Fitting an antibody Fv to ribosomal silencing factor RsfS

A surface that mixes aromatic rings, acids and exposed backbone poses a chemical problem: a binder must cover the nonpolar parts without stripping water from polar groups and leaving them unpartnered. The target here, ribosomal silencing factor RsfS from Pseudomonadota, presents such a surface across its strands, loops and helices.

Target sequence: MNTDQITAAVVEAIEDIKGQDIVVLDVSAQSSLFERMVIASADSTRQTKAIAHNVQEKLKEAGIPDQGIEGLASGEWVLLDLGSVIVHVMQPAVRQYYNLEALWSAAADQRSRRQSEA

Starting antibody Fv: VH: QVQLVQSGAEVKKPGSSVKVSCKASGGSSSFYSISWVRQAPGQGLEYLGEVIELVNNTNYNKKFKGRVTITADKSTSTAYMELSSLRSEDTAVYYCARGKAYVSDDDDEREYWGQGTMVTVSS VL: DVVMTQSPLSLPVTLGQPASISCRSSQSLVSSSGTNYLNWFQQRPGQSPRRLIYKASNRESGVPDRFSGSGSGTDFTLKISRVEAEDVGVYYCMQTFYAPRTFGQGTKLEIK

All structures and binding effects described here are computed predictions, and experiments might show something different. Binder residues are labelled heavy or light and numbered sequentially along each chain. Each mutant is made from the running best, initially the starting design, and compared with it.

1. With heavy p.Val103Trp, predicted affinity falls. Heavy Val103, in CDR-H3, rests against target Trp77 and forms a backbone-to-backbone hydrogen bond with target Gly71. A bulky indole may be hard to fit beside so close a pairing, but the mutant cannot be placed reliably, so its contacts are unknown.

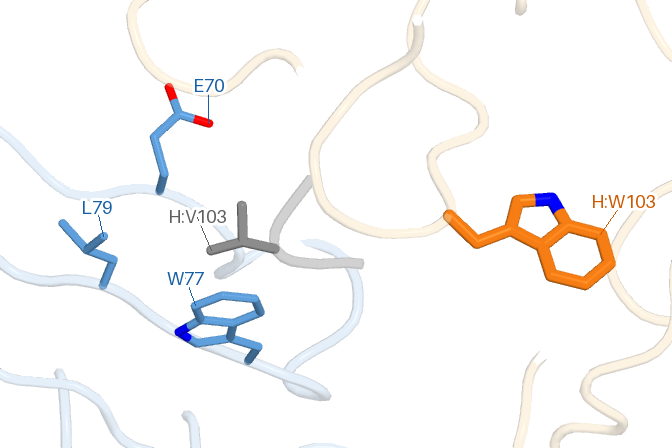
Heavy p.Val103Trp overlaid on the earlier pose, with the old side chain gray, the new one orange, and target Glu70, Trp77 and Leu79 blue. Dashes in these pictures mark polar contacts in a single prediction; the text goes by what most predictions agree on, which may be fewer bonds.

2. Light p.Arg101Gln is predicted to weaken binding greatly. The CDR-L3 arginine both lies against target Tyr97 and hydrogen-bonds to it. Glutamine is shorter and uncharged, which may make it a poorer partner for this aromatic patch, although the model gives no dependable pose for the mutant.

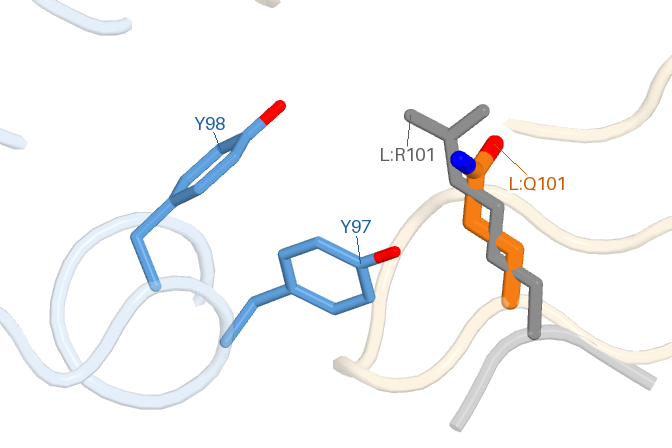
Light p.Arg101Gln overlaid on the earlier pose, beside target Tyr97 and Tyr98.

3. The light p.Tyr37Asn mutant is predicted to bind more weakly. This CDR-L1 tyrosine only grazes target Glu76 and Val94, and the mutant's placement is uncertain. Such faint contacts do not explain the loss.

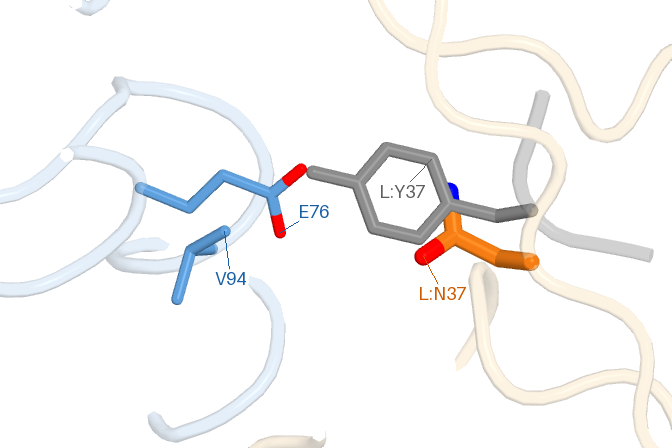
Light p.Tyr37Asn with target Glu76 and Val94.

4. When light p.Thr35Ser and light p.Arg101His are combined, predicted affinity falls sharply. Light Thr35, in CDR-L1, has no persistent target contact, whereas light Arg101 engages target Tyr97. Losing the arginine is the likelier cause, given mutant 2, but the changes are not separated and no trustworthy pose emerges.

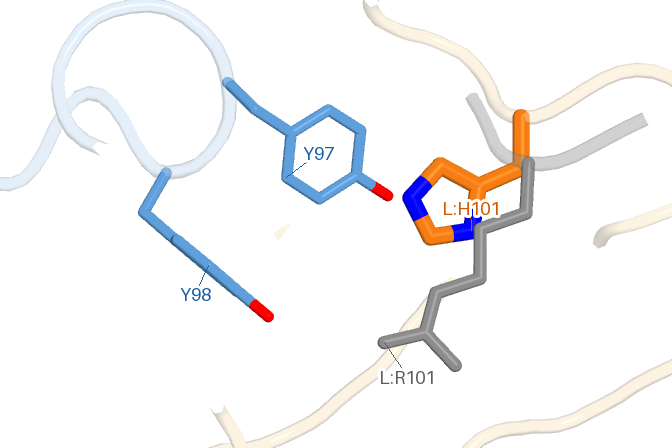
Light p.Arg101His with target Tyr97 and Tyr98.

5. Heavy p.Tyr102Pro is predicted to strengthen binding greatly, and this mutant becomes the running best. The CDR-H3 tyrosine lies against target Val94 and Tyr98. Proline keeps those partners and adds target Trp77, although heavy Leu54 loses touch with target Leu79. The compact ring probably fits well between the target's strand and helix, and its restricted backbone may also steady the loop.

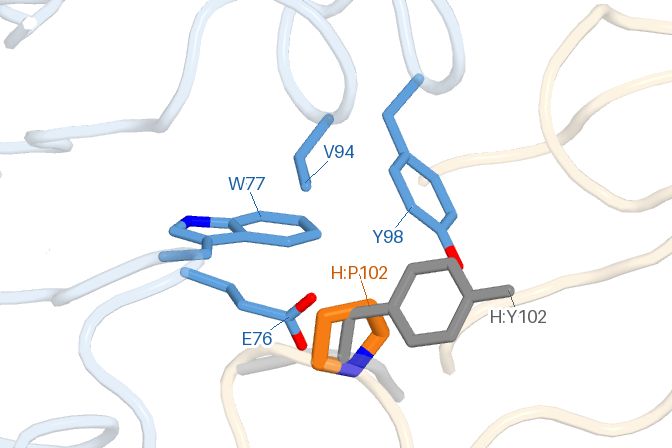
Heavy p.Tyr102Pro among target Glu76, Trp77, Val94 and Tyr98.

6. Predicted affinity falls steeply with light p.Phe97Asp. The CDR-L3 phenylalanine covers target Ala93, whereas aspartate merely brushes target Ala93, Gln96 and Tyr97. New hydrogen bonds, from heavy Tyr47 to target Tyr97 and from light Ser33 to target Gln91, do not compensate. A carboxylate is costly to remove from water and is presumably a poor match for alanine's methyl group.

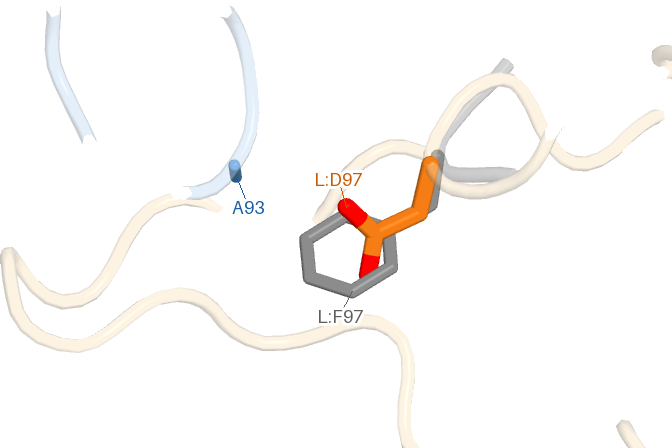
Light p.Phe97Asp beside target Ala93.

7. The heavy p.Asp105Lys mutant is predicted to bind far more weakly. The CDR-H3 aspartate sits near the like charge of target Glu70, so a reversal might look attractive. Yet it also makes a backbone hydrogen bond with that residue and hydrogen-bonds to the main chain of target Gly71, Leu72 and Ala73. Lysine holds no lasting contact, and the binder shifts. The lost network apparently matters more than charge matching, even though heavy Lys100 gains a salt bridge to target Glu70.

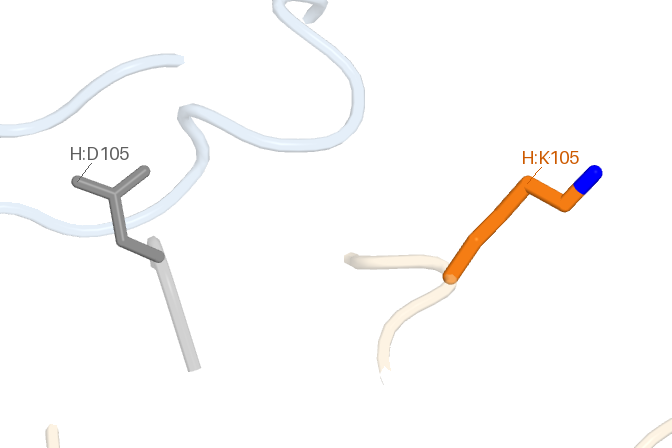
Heavy p.Asp105Lys, with the old binder overlaid on the new pose and no target residue near enough to draw.

8. Together, heavy p.Val103Trp and heavy p.Ser104Arg are predicted to weaken binding greatly. The tryptophan keeps the backbone bond to target Gly71 and spreads over target Glu70, Trp77 and Leu79. The arginine, like the serine, hardly reaches target Glu70. Meanwhile heavy Glu50, Val55 and Pro102 lose their packing against target Tyr97, Trp77 and Val94, respectively. Extra bulk in CDR-H3 may gain local contact at the expense of the wider fit, a reading consistent with mutant 1.

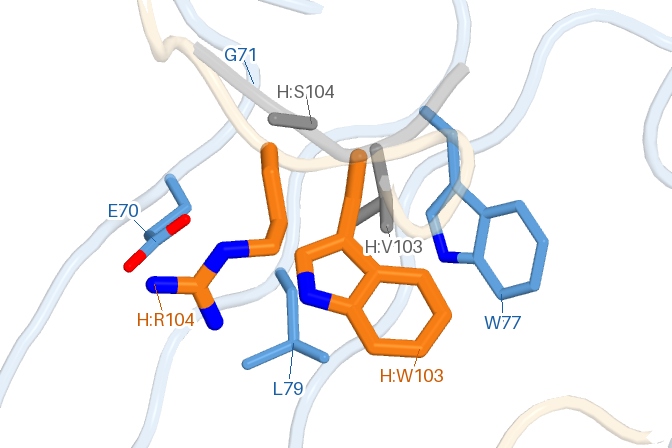
Heavy p.Val103Trp and p.Ser104Arg with target Glu70, Gly71, Trp77 and Leu79.

9. With heavy p.Asn59Tyr, predicted affinity falls sharply. The CDR-H2 asparagine skims target Tyr97, and the tyrosine finds no stable partner, while light Tyr98 gains contact with target Gln96. These small differences leave the size of the loss unexplained.

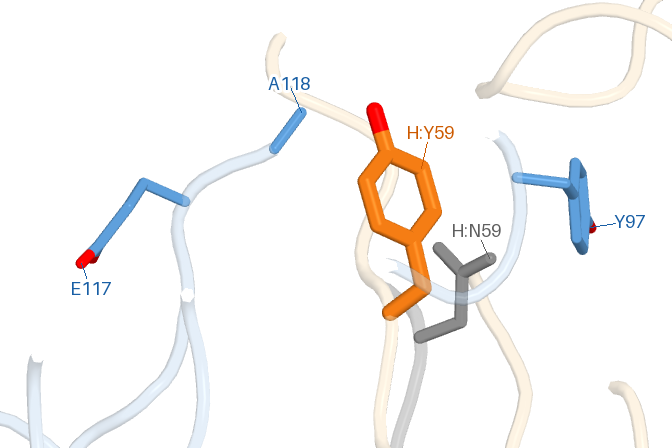
Heavy p.Asn59Tyr with target Tyr97, Glu117 and Ala118.

10. With heavy p.Asn57Tyr, predicted affinity rises, and the change joins heavy Pro102 in the running best. The CDR-H2 asparagine hydrogen-bonds to the backbone of target Tyr98 and touches target Leu100. Tyrosine gives up that bond and lies against both residues, suggesting that a broad ring suits this largely nonpolar patch. Elsewhere, light Tyr98 meets target Gln96, and heavy Ile52 parts from target Trp77.

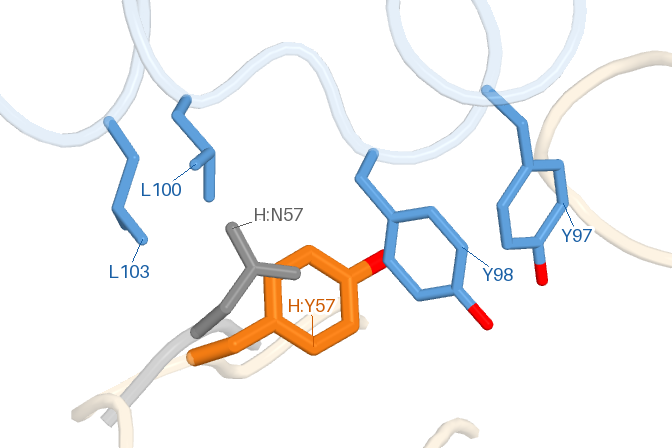
Heavy p.Asn57Tyr beside target Tyr97, Tyr98, Leu100 and Leu103.

11. Heavy p.Pro102Phe is predicted to weaken binding severely. Proline bridges target Trp77, Val94 and Tyr98, but phenylalanine retains only the tryptophan. The binder moves, picking up contacts through CDR-H1 and CDR-H2 while losing the backbone hydrogen bonds from heavy Val103 to target Gly71 and from heavy Asp105 to target Glu70. As with the original tyrosine, a large ring seems to fit here less well than proline.

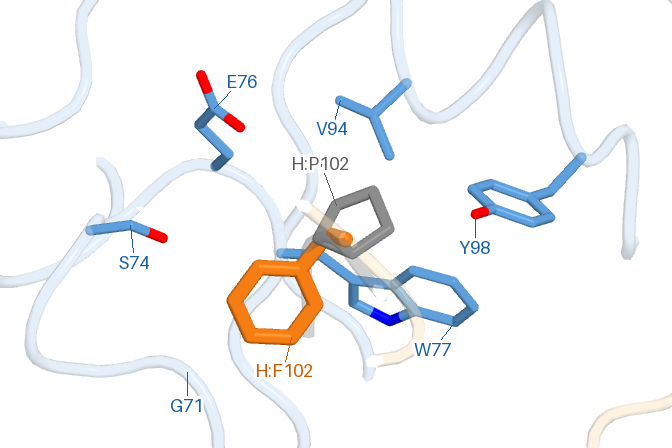
Heavy p.Pro102Phe with target Gly71, Trp77, Val94 and Tyr98 among the surrounding residues.

12. The mutant carrying heavy p.Asn56Tyr and heavy p.Tyr57Asp is predicted to bind more weakly. In CDR-H2, heavy position 56 exchanges target Trp104 for target Leu33, while heavy Asp57 keeps target Leu100 but loses target Tyr98. Replacing a ring with a charge beside leucine plausibly costs something, though neither change can be blamed alone.

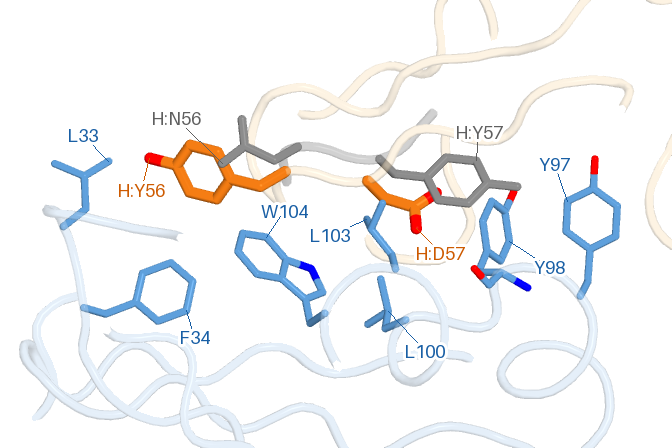
Heavy p.Asn56Tyr and p.Tyr57Asp near target Leu33, Tyr98, Leu100 and Trp104.

13. The mutant carrying heavy p.Phe31Ser and heavy p.Ser33Glu is predicted to bind more tightly, and both CDR-H1 changes enter the running best. Heavy Ser31 retains little of the phenylalanine's contact with target Glu70. Heavy Glu33 hydrogen-bonds to target Tyr98, where the shorter serine has no regular partner. Heavy Ile52 also regains target Trp77, and heavy Leu54 settles against target Glu70 and Leu79. The new bond and the closer CDR-H2 fit may both help, but each change's share is unknown.

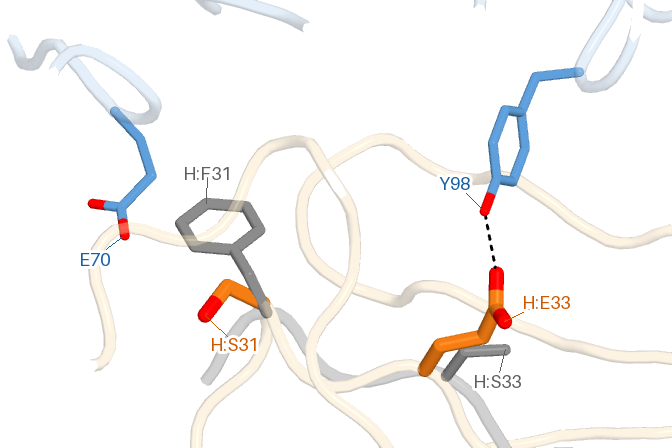
Heavy p.Phe31Ser and p.Ser33Glu with target Glu70 and Tyr98.

14. Predicted affinity falls when heavy p.Val55Met accompanies heavy p.Pro102Leu. The CDR-H2 valine touches target Trp77, Leu79 and His88, but methionine keeps only the tryptophan. Leucine leaves proline's helical partners, target Val94 and Tyr98, and lies against target Glu70, Gly71, Trp77 and Val78. Heavy Val103 loses its backbone bond to target Gly71. The resemblance to mutant 11 suggests a displaced CDR-H3, although the methionine may contribute too.

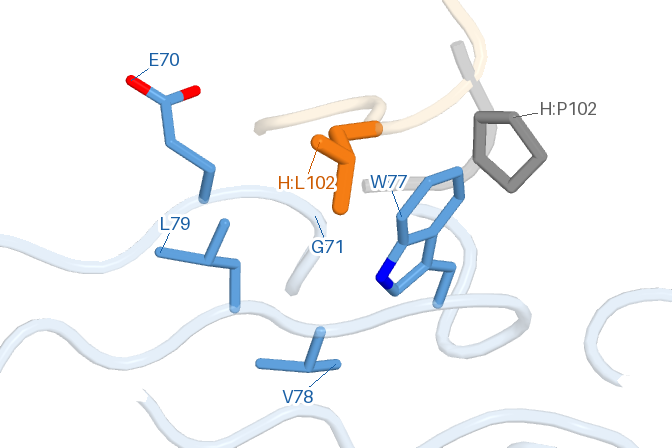
Heavy p.Pro102Leu, with the old binder overlaid on the new pose, near target Glu70, Gly71, Trp77, Val78 and Leu79.

15. Light p.Thr96Phe with light p.Ala99Phe leaves predicted affinity about the same, and neither is carried forward. In CDR-L3, light position 96 still only grazes target Tyr97, and light position 99 still rests on it. Heavy Tyr57 and Asn59 gain contact with target Leu103, while light Arg101 loses a hydrogen bond to target Tyr98. These gains and losses may simply cancel.

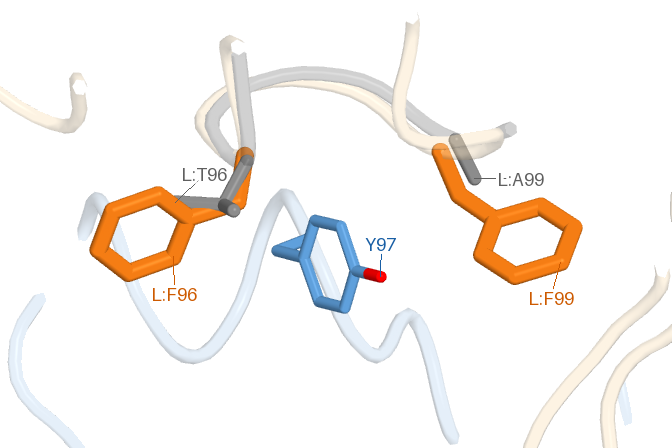
Light p.Thr96Phe and p.Ala99Phe beside target Tyr97.

16. Heavy p.Pro102Phe, now in the presence of heavy Ser31 and Glu33, is predicted to weaken binding. The ring lies against target Glu70, Gly71, Trp77 and Leu79, abandoning target Val94 and Tyr98. Heavy Val103 meets target Ser74 but loses target Trp77 and its bond to target Gly71. Proline's value again seems to lie partly in positioning its neighbour.

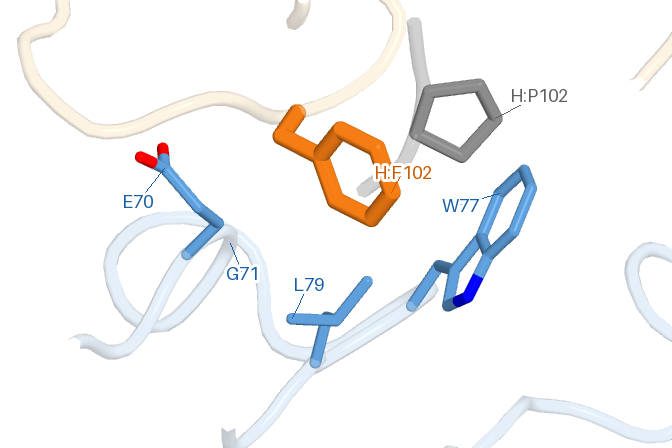
Heavy p.Pro102Phe, with the old binder overlaid on the new pose, near target Glu70, Gly71, Trp77 and Leu79.

17. Pairing heavy p.Thr58Ile with light p.Arg101Gln gives a mutant predicted to bind more weakly. Either residue at heavy position 58, in CDR-H2, makes only marginal contact with target Leu103. Light Gln101 preserves the packing and hydrogen bond with target Tyr97 but lacks arginine's bond to target Tyr98. Lost reach or charge would agree with mutants 2 and 4, although the changes are not isolated here.

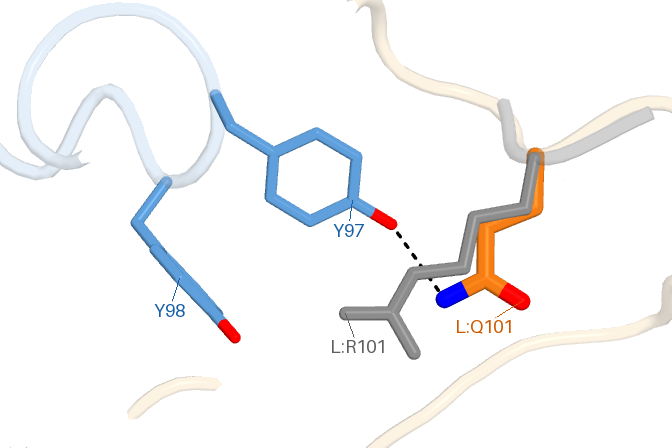
Light p.Arg101Gln with target Tyr97 and Tyr98.

The best design overall is mutant 13, which carries heavy p.Phe31Ser, p.Ser33Glu, p.Asn57Tyr and p.Tyr102Pro with an unchanged light chain. It is predicted to bind far more tightly than the starting design, and its interface is modelled with confidence.

Final sequence: VH: QVQLVQSGAEVKKPGSSVKVSCKASGGSSSSYEISWVRQAPGQGLEYLGEVIELVNYTNYNKKFKGRVTITADKSTSTAYMELSSLRSEDTAVYYCARGKAPVSDDDDEREYWGQGTMVTVSS VL: DVVMTQSPLSLPVTLGQPASISCRSSQSLVSSSGTNYLNWFQQRPGQSPRRLIYKASNRESGVPDRFSGSGSGTDFTLKISRVEAEDVGVYYCMQTFYAPRTFGQGTKLEIK

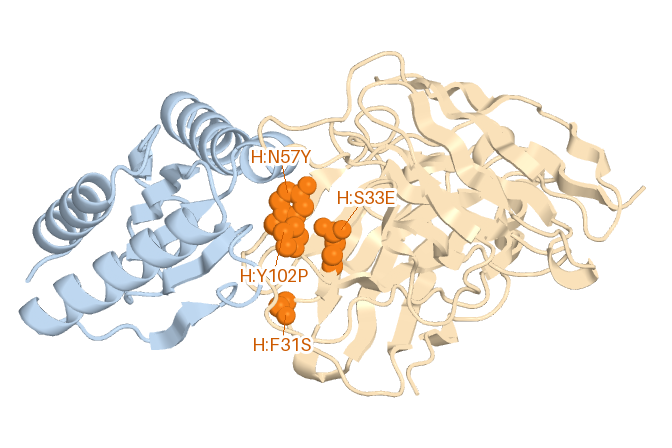
The whole final complex, with the target pale blue, the binder pale orange and the side chains that differ from the start as orange spheres.

Against RsfS, the predictions favor a compact CDR-H3 that pairs with the target's backbone. Proline at heavy 102 spans target Trp77, Val94 and Tyr98, valine at heavy 103 pairs with target Gly71, and aspartate at heavy 105 bonds to the target loop from Gly71 to Ala73. Alongside them, nonpolar heavy Ile52, Leu54 and Val55 cover the strand surface around target Trp77 and Leu79, and tyrosine is preferred at heavy 57, over target Tyr98 and Leu100.

Around target Tyr97 and Tyr98, the predictions favor long polar partners: arginine at light 101, together with the glutamates at heavy 50 and heavy 33, the latter tested only alongside heavy Ser31. Phenylalanine at light 97 suits target Ala93, and light Lys55 supplies a salt bridge to target Glu76.

The models argue against larger side chains at heavy 102 and 103, aspartate at light 97, shorter replacements for light Arg101, and reversing the charge of heavy Asp105 merely because a target acid lies nearby. They also favor keeping light Tyr37 and heavy Asn59, modest as their contacts appear.